# Reading a Minibinder Interface on MraZ

The target was MraZ, a widely conserved bacterial transcriptional regulator, here from Bacillota. The binder was a 72-residue helical minibinder. Every structure and every outcome below came from a model's prediction; nothing was measured at the bench, so whether any of these designs really binds is unknown.

Target sequence: MAMYGEFTHRVDDKGRVVLPVSMREVLGDKFVIAKSVDSTLKILYLYTRKDWENIIESAARIAAKDRNKAVYVRLLSASGKDTELDSQNRVLIPIELRNYANLGKEAVLLGYNNRVEIWNKESYFSVIPDDSVISEEQAQEYADNVAAILEEIPLA

Starting binder sequence: MDRLEEIFEEFYERMRPDFPREAEELRRLFEEYGEDGLIFFVLTTPGGSDPFKRALIEAFRAALEVYRARRR

Modelled complex:
Amino acid sequence: MAMYGEFTHRVDDKGRVVLPVSMREVLGDKFVIAKSVDSTLKILYLYTRKDWENIIESAARIAAKDRNKAVYVRLLSASGKDTELDSQNRVLIPIELRNYANLGKEAVLLGYNNRVEIWNKESYFSVIPDDSVISEEQAQEYADNVAAILEEIPLA
Amino acid sequence: MDRLEEIFEEFYERMRPDFPREAEELRRLFEEYGEDGLIFFVLTTPGGSDPFKRALIEAFRAALEVYRARRR
């Protein structure tokens, strides 16, 4: 089942946000909330535990090869926190993470690649083209890219 | 050519015209860290509002997952 969708949801007074069904079906009830690697964007991620473990394992192997990356890997690992949905299908975003991502009373939840990105609403829409609908040219280019990539997936 | 290198080259060339910064980061990660660099890239690179970037990253991840499953 593929995760999808772009939703603008309210963040309640305690920092909870409802997770849409398409995202819940992929993440399950227990998952990881973490900060973005690219600090210029100030995004939060919801990862499956499997994906989070893969990130940490790959980062650890990178740090073993490059001492300068070891500090970065520790900061990345420390940003992740186990979390879960409550009985109303909401995730609690701790205040330090809401401050990191500049979340106000609304946040954008974007699902793709089996993870959720949680954005400041104004930041998210400042990088979107004014047109919220993909042009016919963009749609054709997208279809061509996907088809070409799928035809070239190697078999090891 | 190594099958992993073929995957890298395919996605590098598809990203480079529209996403040159991401393509360059992908290249650096692969050259220095190999498979681990590719895994790190696909799992940490934000898609944001750009549907073309999201589609490429998802396809790249799918290719990596097939490669990794068959290597075992």

The modelled site on the target had three parts. One was a helix running roughly from Asp51 to Leu76, with a greasy face (Ile55, Ile62) edged by charge (Arg61, Lys65, Asp66). The second was a pair of strand segments around Tyr45 to Tyr47 and Leu110 to Trp119. The third was a late helix, from about Gln138 to Glu152, leading into a nonpolar tail.

The binder met the first helix with helices 2 and 3, the strands with the loop after helix 3, and the late helix with helices 1 and 4. Each mutant below was made from the parent, meaning the best design so far.

## Pro46Phe with Glu58Leu

With Pro46Phe and Glu58Leu, the overall complex was predicted to be far more loosely bound, so the parent stayed. In the parent, Pro46 sat in the binder's loop against the target's Leu41 and Ile43, while Glu58, on helix 4, lay against Asn113. Neither new side chain was placed with confidence. Phenylalanine's extra bulk in the loop may have been hard to fit, but the two edits were never separated.

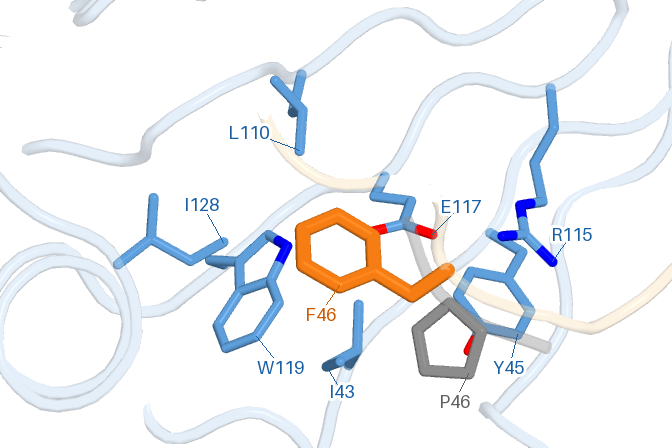
Close-up of Pro46Phe, with the old side chain in gray, the new one in orange and target residues, including Ile43, Leu110 and Trp119, in blue. Throughout, dashed lines are the polar contacts of just the one model drawn; some don't hold up in repeat predictions, and the text doesn't count them.

## Tyr33His

Tyr33His was evaluated for its effect on binding, and the predicted call was unfavorable. The parent was kept. Tyr33, on helix 2, had packed on the target's Ile62 and Asp66 and hydrogen-bonded to Asp66. The model gave no trustworthy position for His33. Histidine is also aromatic, but it is smaller and lacks tyrosine's hydroxyl, which probably cost some of that combined contact.

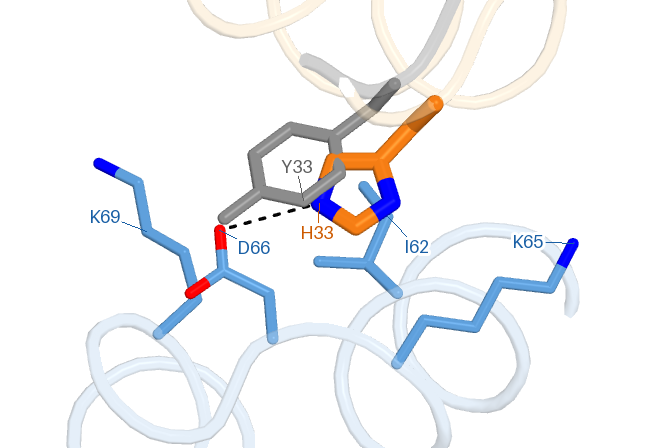
Close-up of Tyr33His beside the target's Ile62, Lys65, Asp66 and Lys69.

## Arg3His with Tyr33Gln

All told, the Arg3His and Tyr33Gln variant was predicted to bind the target much more weakly, and the parent carried on. Arg3, near the start of helix 1, had packed on the target's Leu155 and used its side chain to hydrogen-bond to that residue's backbone. Tyr33 held its place at Ile62 and Asp66. Both replacements were poorly resolved in the model. Glutamine is polar but has no aromatic ring, a likely handicap at position 33, though Arg3His may have contributed too.

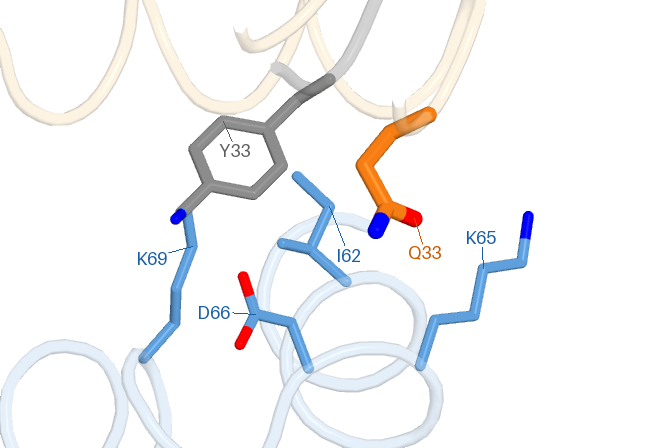
Close-up of Tyr33Gln beside the target's Ile62, Lys65, Asp66 and Lys69.

## Asp36Thr

With Asp36Thr, the complex was predicted to be far more loosely bound, and the parent was unchanged. Asp36, on helix 3, had packed on the target's Ser58 and Arg61 and formed a salt bridge with Arg61. The new residue's position was uncertain. Threonine carries no charge, so the loss of that salt bridge is the probable reason.

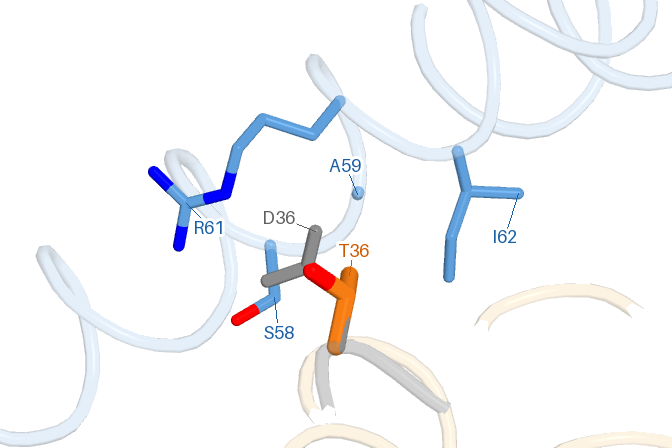
Close-up of Asp36Thr, laid onto the earlier design's pose, near the target's Ser58, Ala59, Arg61 and Ile62.

## Asp36Asn

Asp36Asn was evaluated at the same position, and the predicted call was strongly unfavorable. The parent stayed in place. Asparagine is nearly the same size and shape as aspartate but is neutral. Its pose was again uncertain, yet the comparison is instructive: it suggests that negative charge opposite the target's Arg61 mattered more than shape.

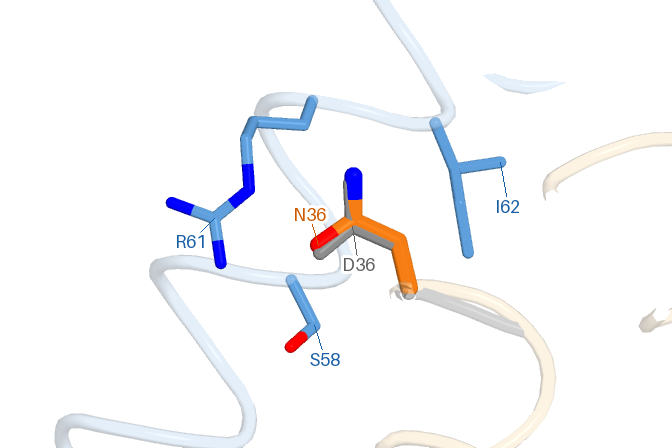
Close-up of Asp36Asn, laid onto the earlier design's pose, near the target's Ser58, Arg61 and Ile62.

## Arg70Leu

All told, the Arg70Leu variant was predicted to bind the target more weakly, so the parent was retained. Arg70, near the end of helix 4, had lain against the target's Leu155 and Ala156. Leucine might have been expected to suit such nonpolar neighbors, but its position could not be modelled reliably. The contacts do not explain this result.

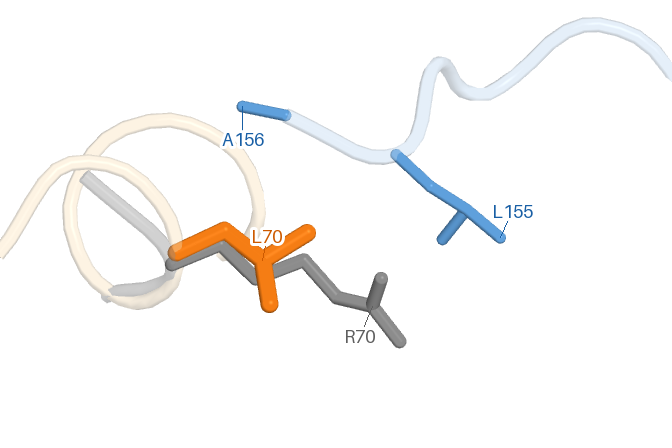
Close-up of Arg70Leu, laid onto the earlier design's pose, near the target's Leu155 and Ala156.

## Arg3Trp with Tyr33Val

With Arg3Trp and Tyr33Val, the complex was predicted to be far more loosely bound, and the parent held. The first edit put a large aromatic where Arg3 had met the target's Leu155; the second put a small greasy side chain where Tyr33 had met Ile62 and Asp66. Neither was placed confidently. Valine cannot hydrogen-bond to Asp66 through its side chain, which may be part of the reason, but the pair cannot be untangled.

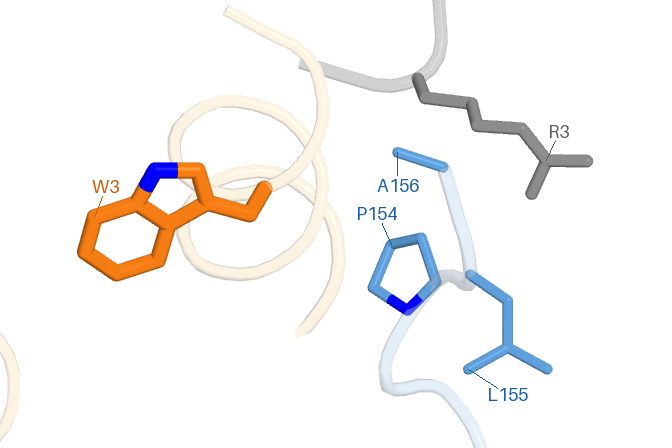
Close-up of Arg3Trp, laid onto the earlier design's pose, near the target's Pro154, Leu155 and Ala156.

## Arg14Leu

Arg14Leu was evaluated for its effect on binding, and the predicted call was favorable. This mutant became the new parent. Arg14, on helix 1, had made only marginal contact with the target's Ile149 and Glu152. Leu14 instead packed on Asn145. A plausible reason is that leucine, being uncharged, gives up less than arginine when it is buried against a helix.

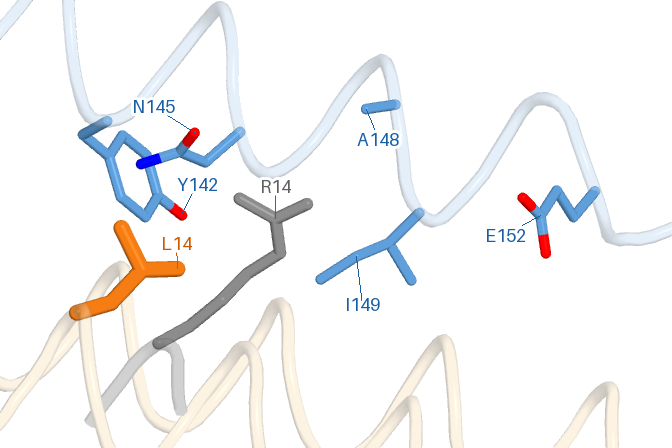
Close-up of Arg14Leu near the target's Tyr142, Asn145, Ile149 and Glu152.

## Phe52Leu

All told, the Phe52Leu variant was predicted to bind the target no differently, and the parent, now carrying Leu14, was kept. Phe52, at the start of helix 4, had packed on the target's Ile134 and Tyr142, whereas Leu52 kept no lasting contact. Elsewhere, the binder's Arg3 picked up Ala156, Ile7 picked up Ile153 and Pro51 picked up Ile134. These small nonpolar gains may have offset the lost aromatic contact.

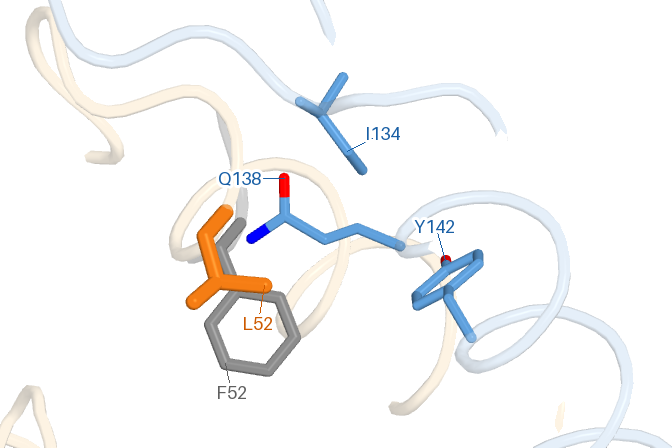
Close-up of Phe52Leu near the target's Ile134, Gln138 and Tyr142.

## Tyr33Met

With Tyr33Met, the complex was predicted to be far more loosely bound, and the parent did not change. Methionine is long and greasy, so it could in principle have covered the target's Ile62, but its modelled position was unreliable. It has neither an aromatic ring nor a hydroxyl to offer Asp66, which probably counted against it.

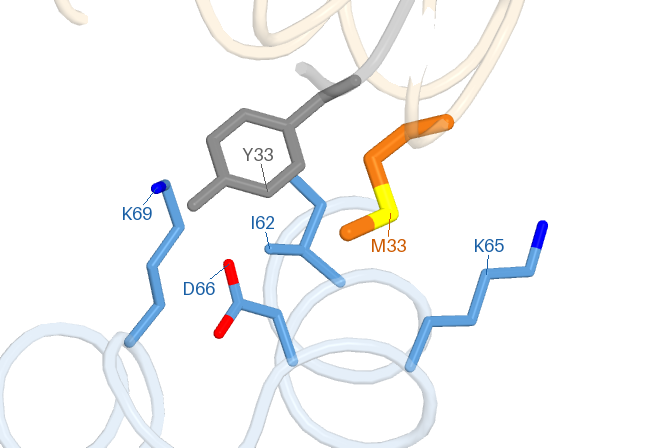
Close-up of Tyr33Met beside the target's Ile62, Lys65, Asp66 and Lys69.

## Tyr33Arg

Tyr33Arg was evaluated in the same spot, and the predicted call was strongly unfavorable. The parent remained. Arginine's positive charge might seem a good match for the target's Asp66, yet no dependable pose emerged. The inference is that charge attraction alone did not replace tyrosine's mix of aromatic surface and hydrogen bonding.

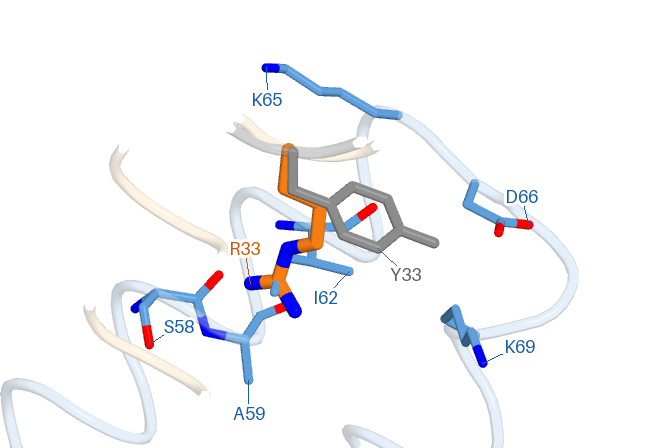
Close-up of Tyr33Arg, laid onto the earlier design's pose, near the target's Ile62, Lys65, Asp66 and Lys69.

## Gly48Met

All told, the Gly48Met variant was predicted to bind the target much more weakly, leaving the parent as it was. Gly48 lay in the loop after helix 3, where its backbone hydrogen-bonded to the target's Glu117. Met48 could not be placed with confidence. Glycine has no side chain, so any replacement adds bulk, and that may have disturbed the close backbone contact.

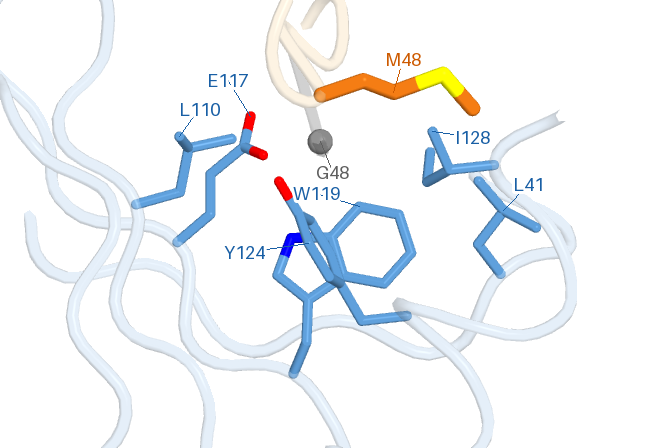
Close-up of Gly48Met near the target's Leu110, Glu117, Trp119 and Tyr124.

## Ala63Lys

With Ala63Lys, the complex was predicted to be just as tightly bound, and the parent was kept. Ala63, on helix 4, had only grazed the target's Ile149 and Ile153, and Lys63 settled into no stable contact at all. With so little contact there to begin with, little was probably at stake.

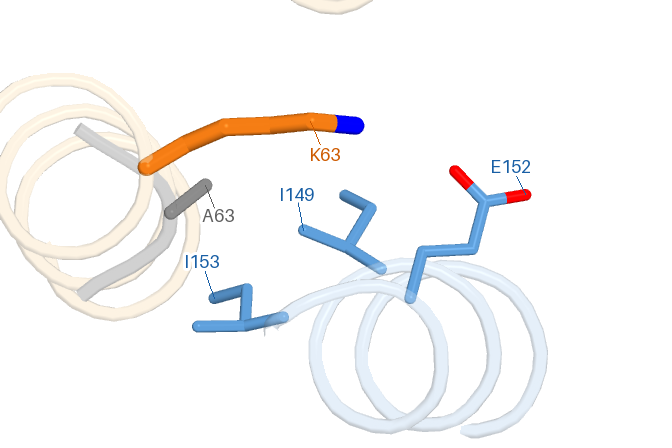
Close-up of Ala63Lys near the target's Ile149, Glu152 and Ile153.

## Ser49Pro

Ser49Pro was evaluated for its effect on binding, and the predicted call was strongly favorable. It became the new parent. Ser49, in the loop leading to helix 4, had touched the target's Tyr124; Pro49 packed on Tyr124, Val127 and Ile128. Arg3, Glu10 and Phe11 also gained contacts with Leu155, Ile153 and Leu150 respectively, while Pro46 lost Ile43. The likeliest reason is that proline offers these greasy neighbors more nonpolar surface than serine.

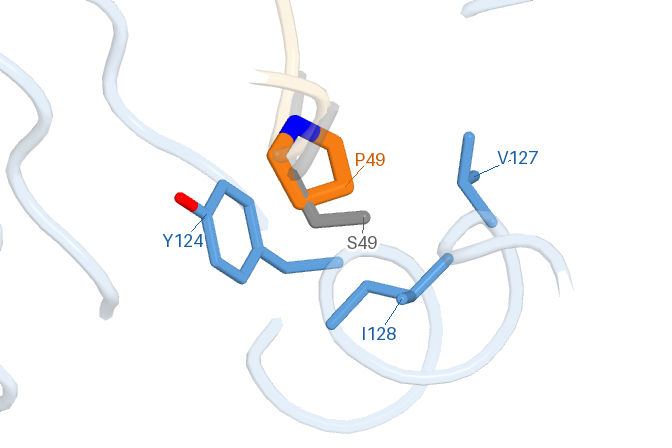
Close-up of Ser49Pro near the target's Tyr124, Val127 and Ile128.

## Phe11Tyr

All told, the Phe11Tyr variant was predicted to bind the target no differently, so the parent, with Leu14 and Pro49, stayed. Phe11, on helix 1, had packed on the target's Leu150, while Tyr11 only brushed Ile149. Arg3 also lost Pro154, and Leu56 lost Val146. Those losses would suggest some weakening, so the contacts do not account for the even result.

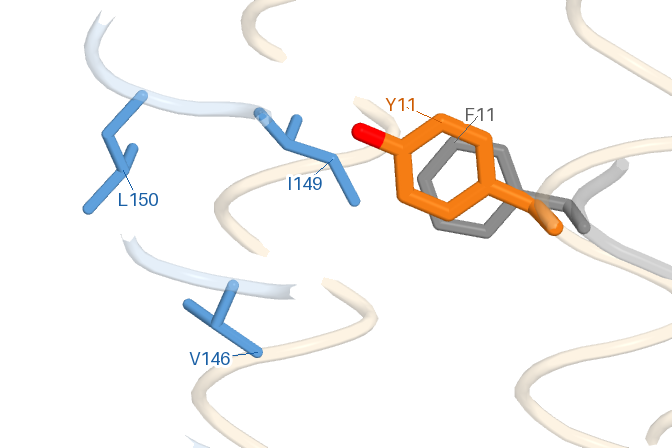
Close-up of Phe11Tyr near the target's Val146, Ile149 and Leu150.

## Gly48Arg

With Gly48Arg, the complex was predicted to be far more loosely bound, and the parent held. Arg48 did find partners, packing on the target's Trp119 and Tyr124, but the backbone hydrogen bond to Glu117 disappeared. Asp36 gained Ser58 but lost its salt bridge with Lys65; Pro46 regained Ile43, Thr44 lost Ile55 and Glu10 lost Ile153. The added bulk probably cost more at the backbone than its new contacts returned.

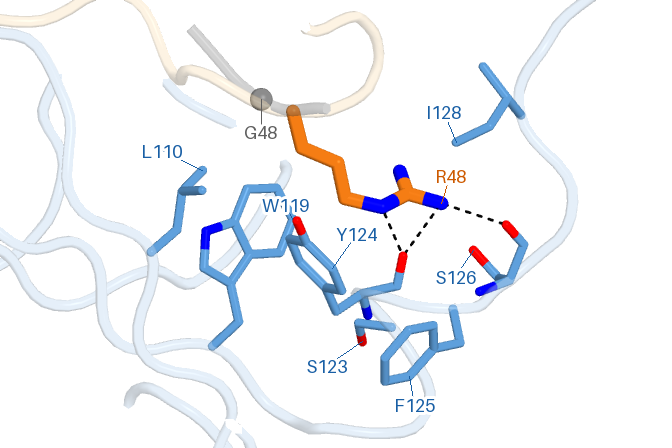
Close-up of Gly48Arg near the target's Leu110, Trp119, Tyr124 and Ile128.

## Gly48Leu

Gly48Leu was evaluated as well, and the predicted call was strongly unfavorable. The parent was unchanged. Leu48 packed on the target's Trp119 and Val127, and again the backbone hydrogen bond to Glu117 was gone. On helix 1, Phe11 moved from Leu150 to Ile149, Leu14 gained Asn145, and Arg3 and Glu10 lost Leu155 and Ile153. Since a greasy side chain fared no better than a charged one, bulk itself seems the likelier problem.

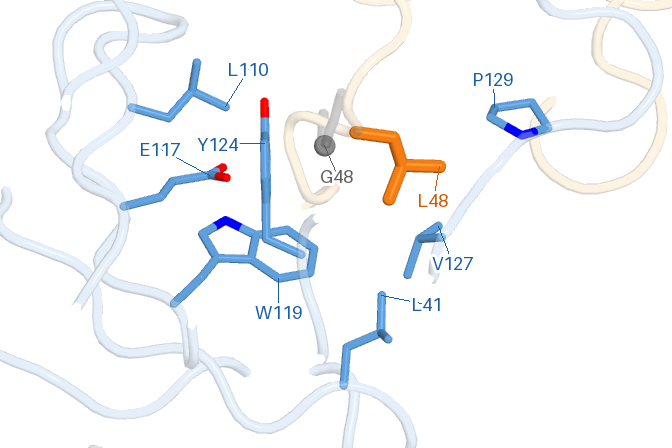
Close-up of Gly48Leu near the target's Glu117, Trp119, Tyr124 and Val127.

## Pro17Arg with Asp18Phe

All told, the Pro17Arg and Asp18Phe variant was predicted to bind the target more strongly, and it became the new parent. Neither original residue, at the end of helix 1, had kept a steady contact. Arg17 formed a salt bridge with the target's Glu141, and Phe18 packed on Gln138. Leu14, Pro46 and Ala63 gained Asn145, Ile43 and Ile153, while Arg3, Glu10 and Phe11 lost Leu155, Ile153 and Leu150. Opposite charges meeting at Glu141 probably helped, but the two edits were not tested apart.

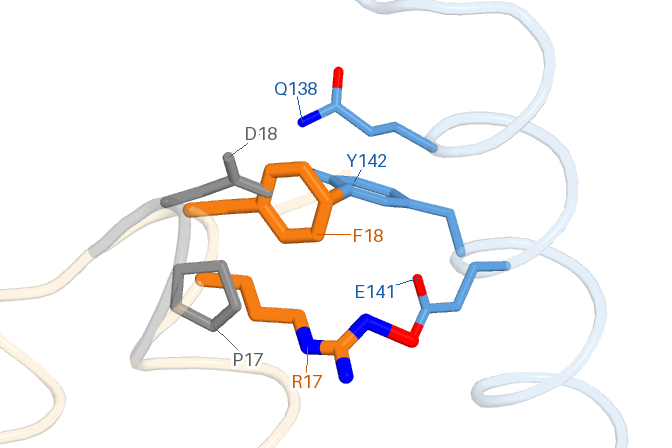
Close-up of Pro17Arg and Asp18Phe near the target's Gln138, Glu141 and Tyr142.

## The best design

That mutant was the best design overall, predicted to bind far more strongly than the starting one. It carried Leu14, Arg17, Phe18 and Pro49.

Final binder sequence: MDRLEEIFEEFYELMRRFFPREAEELRRLFEEYGEDGLIFFVLTTPGGPDPFKRALIEAFRAALEVYRARRR

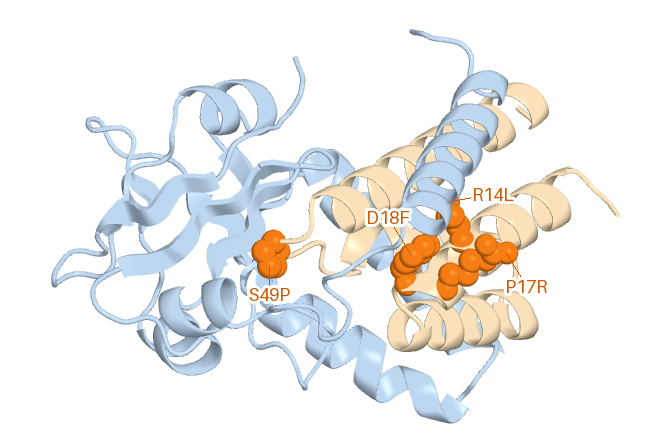
The whole final complex, with the target in pale blue, the binder in pale orange and the side chains that differ from the start as orange spheres.

## What this target wants from a binder

The predictions favor keeping three features of the binder. At position 33, they favor tyrosine, facing the target's Ile62 and Asp66: all five replacements scored worse, although two of them came with an edit at Arg3. At position 36, they favor a negative charge facing Arg61, since both neutral substitutes fell far behind. At position 48, they favor glycine, whose backbone meets Glu117; methionine, arginine and leucine all fared much worse, so side chains there are best avoided.

The gains came from filling places that had been weakly used. The predictions favor a compact nonpolar residue at position 49, against Tyr124, Val127 and Ile128, and leucine rather than arginine at position 14, beside Asn145. At positions 17 and 18, a positive charge near Glu141 and an aromatic near Gln138 look promising, but only as a pair.

Other positions leave more room or more doubt. Phe52Leu, Ala63Lys and Phe11Tyr changed little, so those sites appear tolerant of at least those edits. Arg70 seems worth keeping, for reasons the contacts do not show. Pro46, Glu58 and Arg3 were changed only in combination, so their own importance remains open. The backbone hydrogen bonds from Val42 through Thr45 and from Gly47 to the target's strands, along with Arg61's salt bridge to Asp51, persisted in the final model, but no edit tested those residues directly.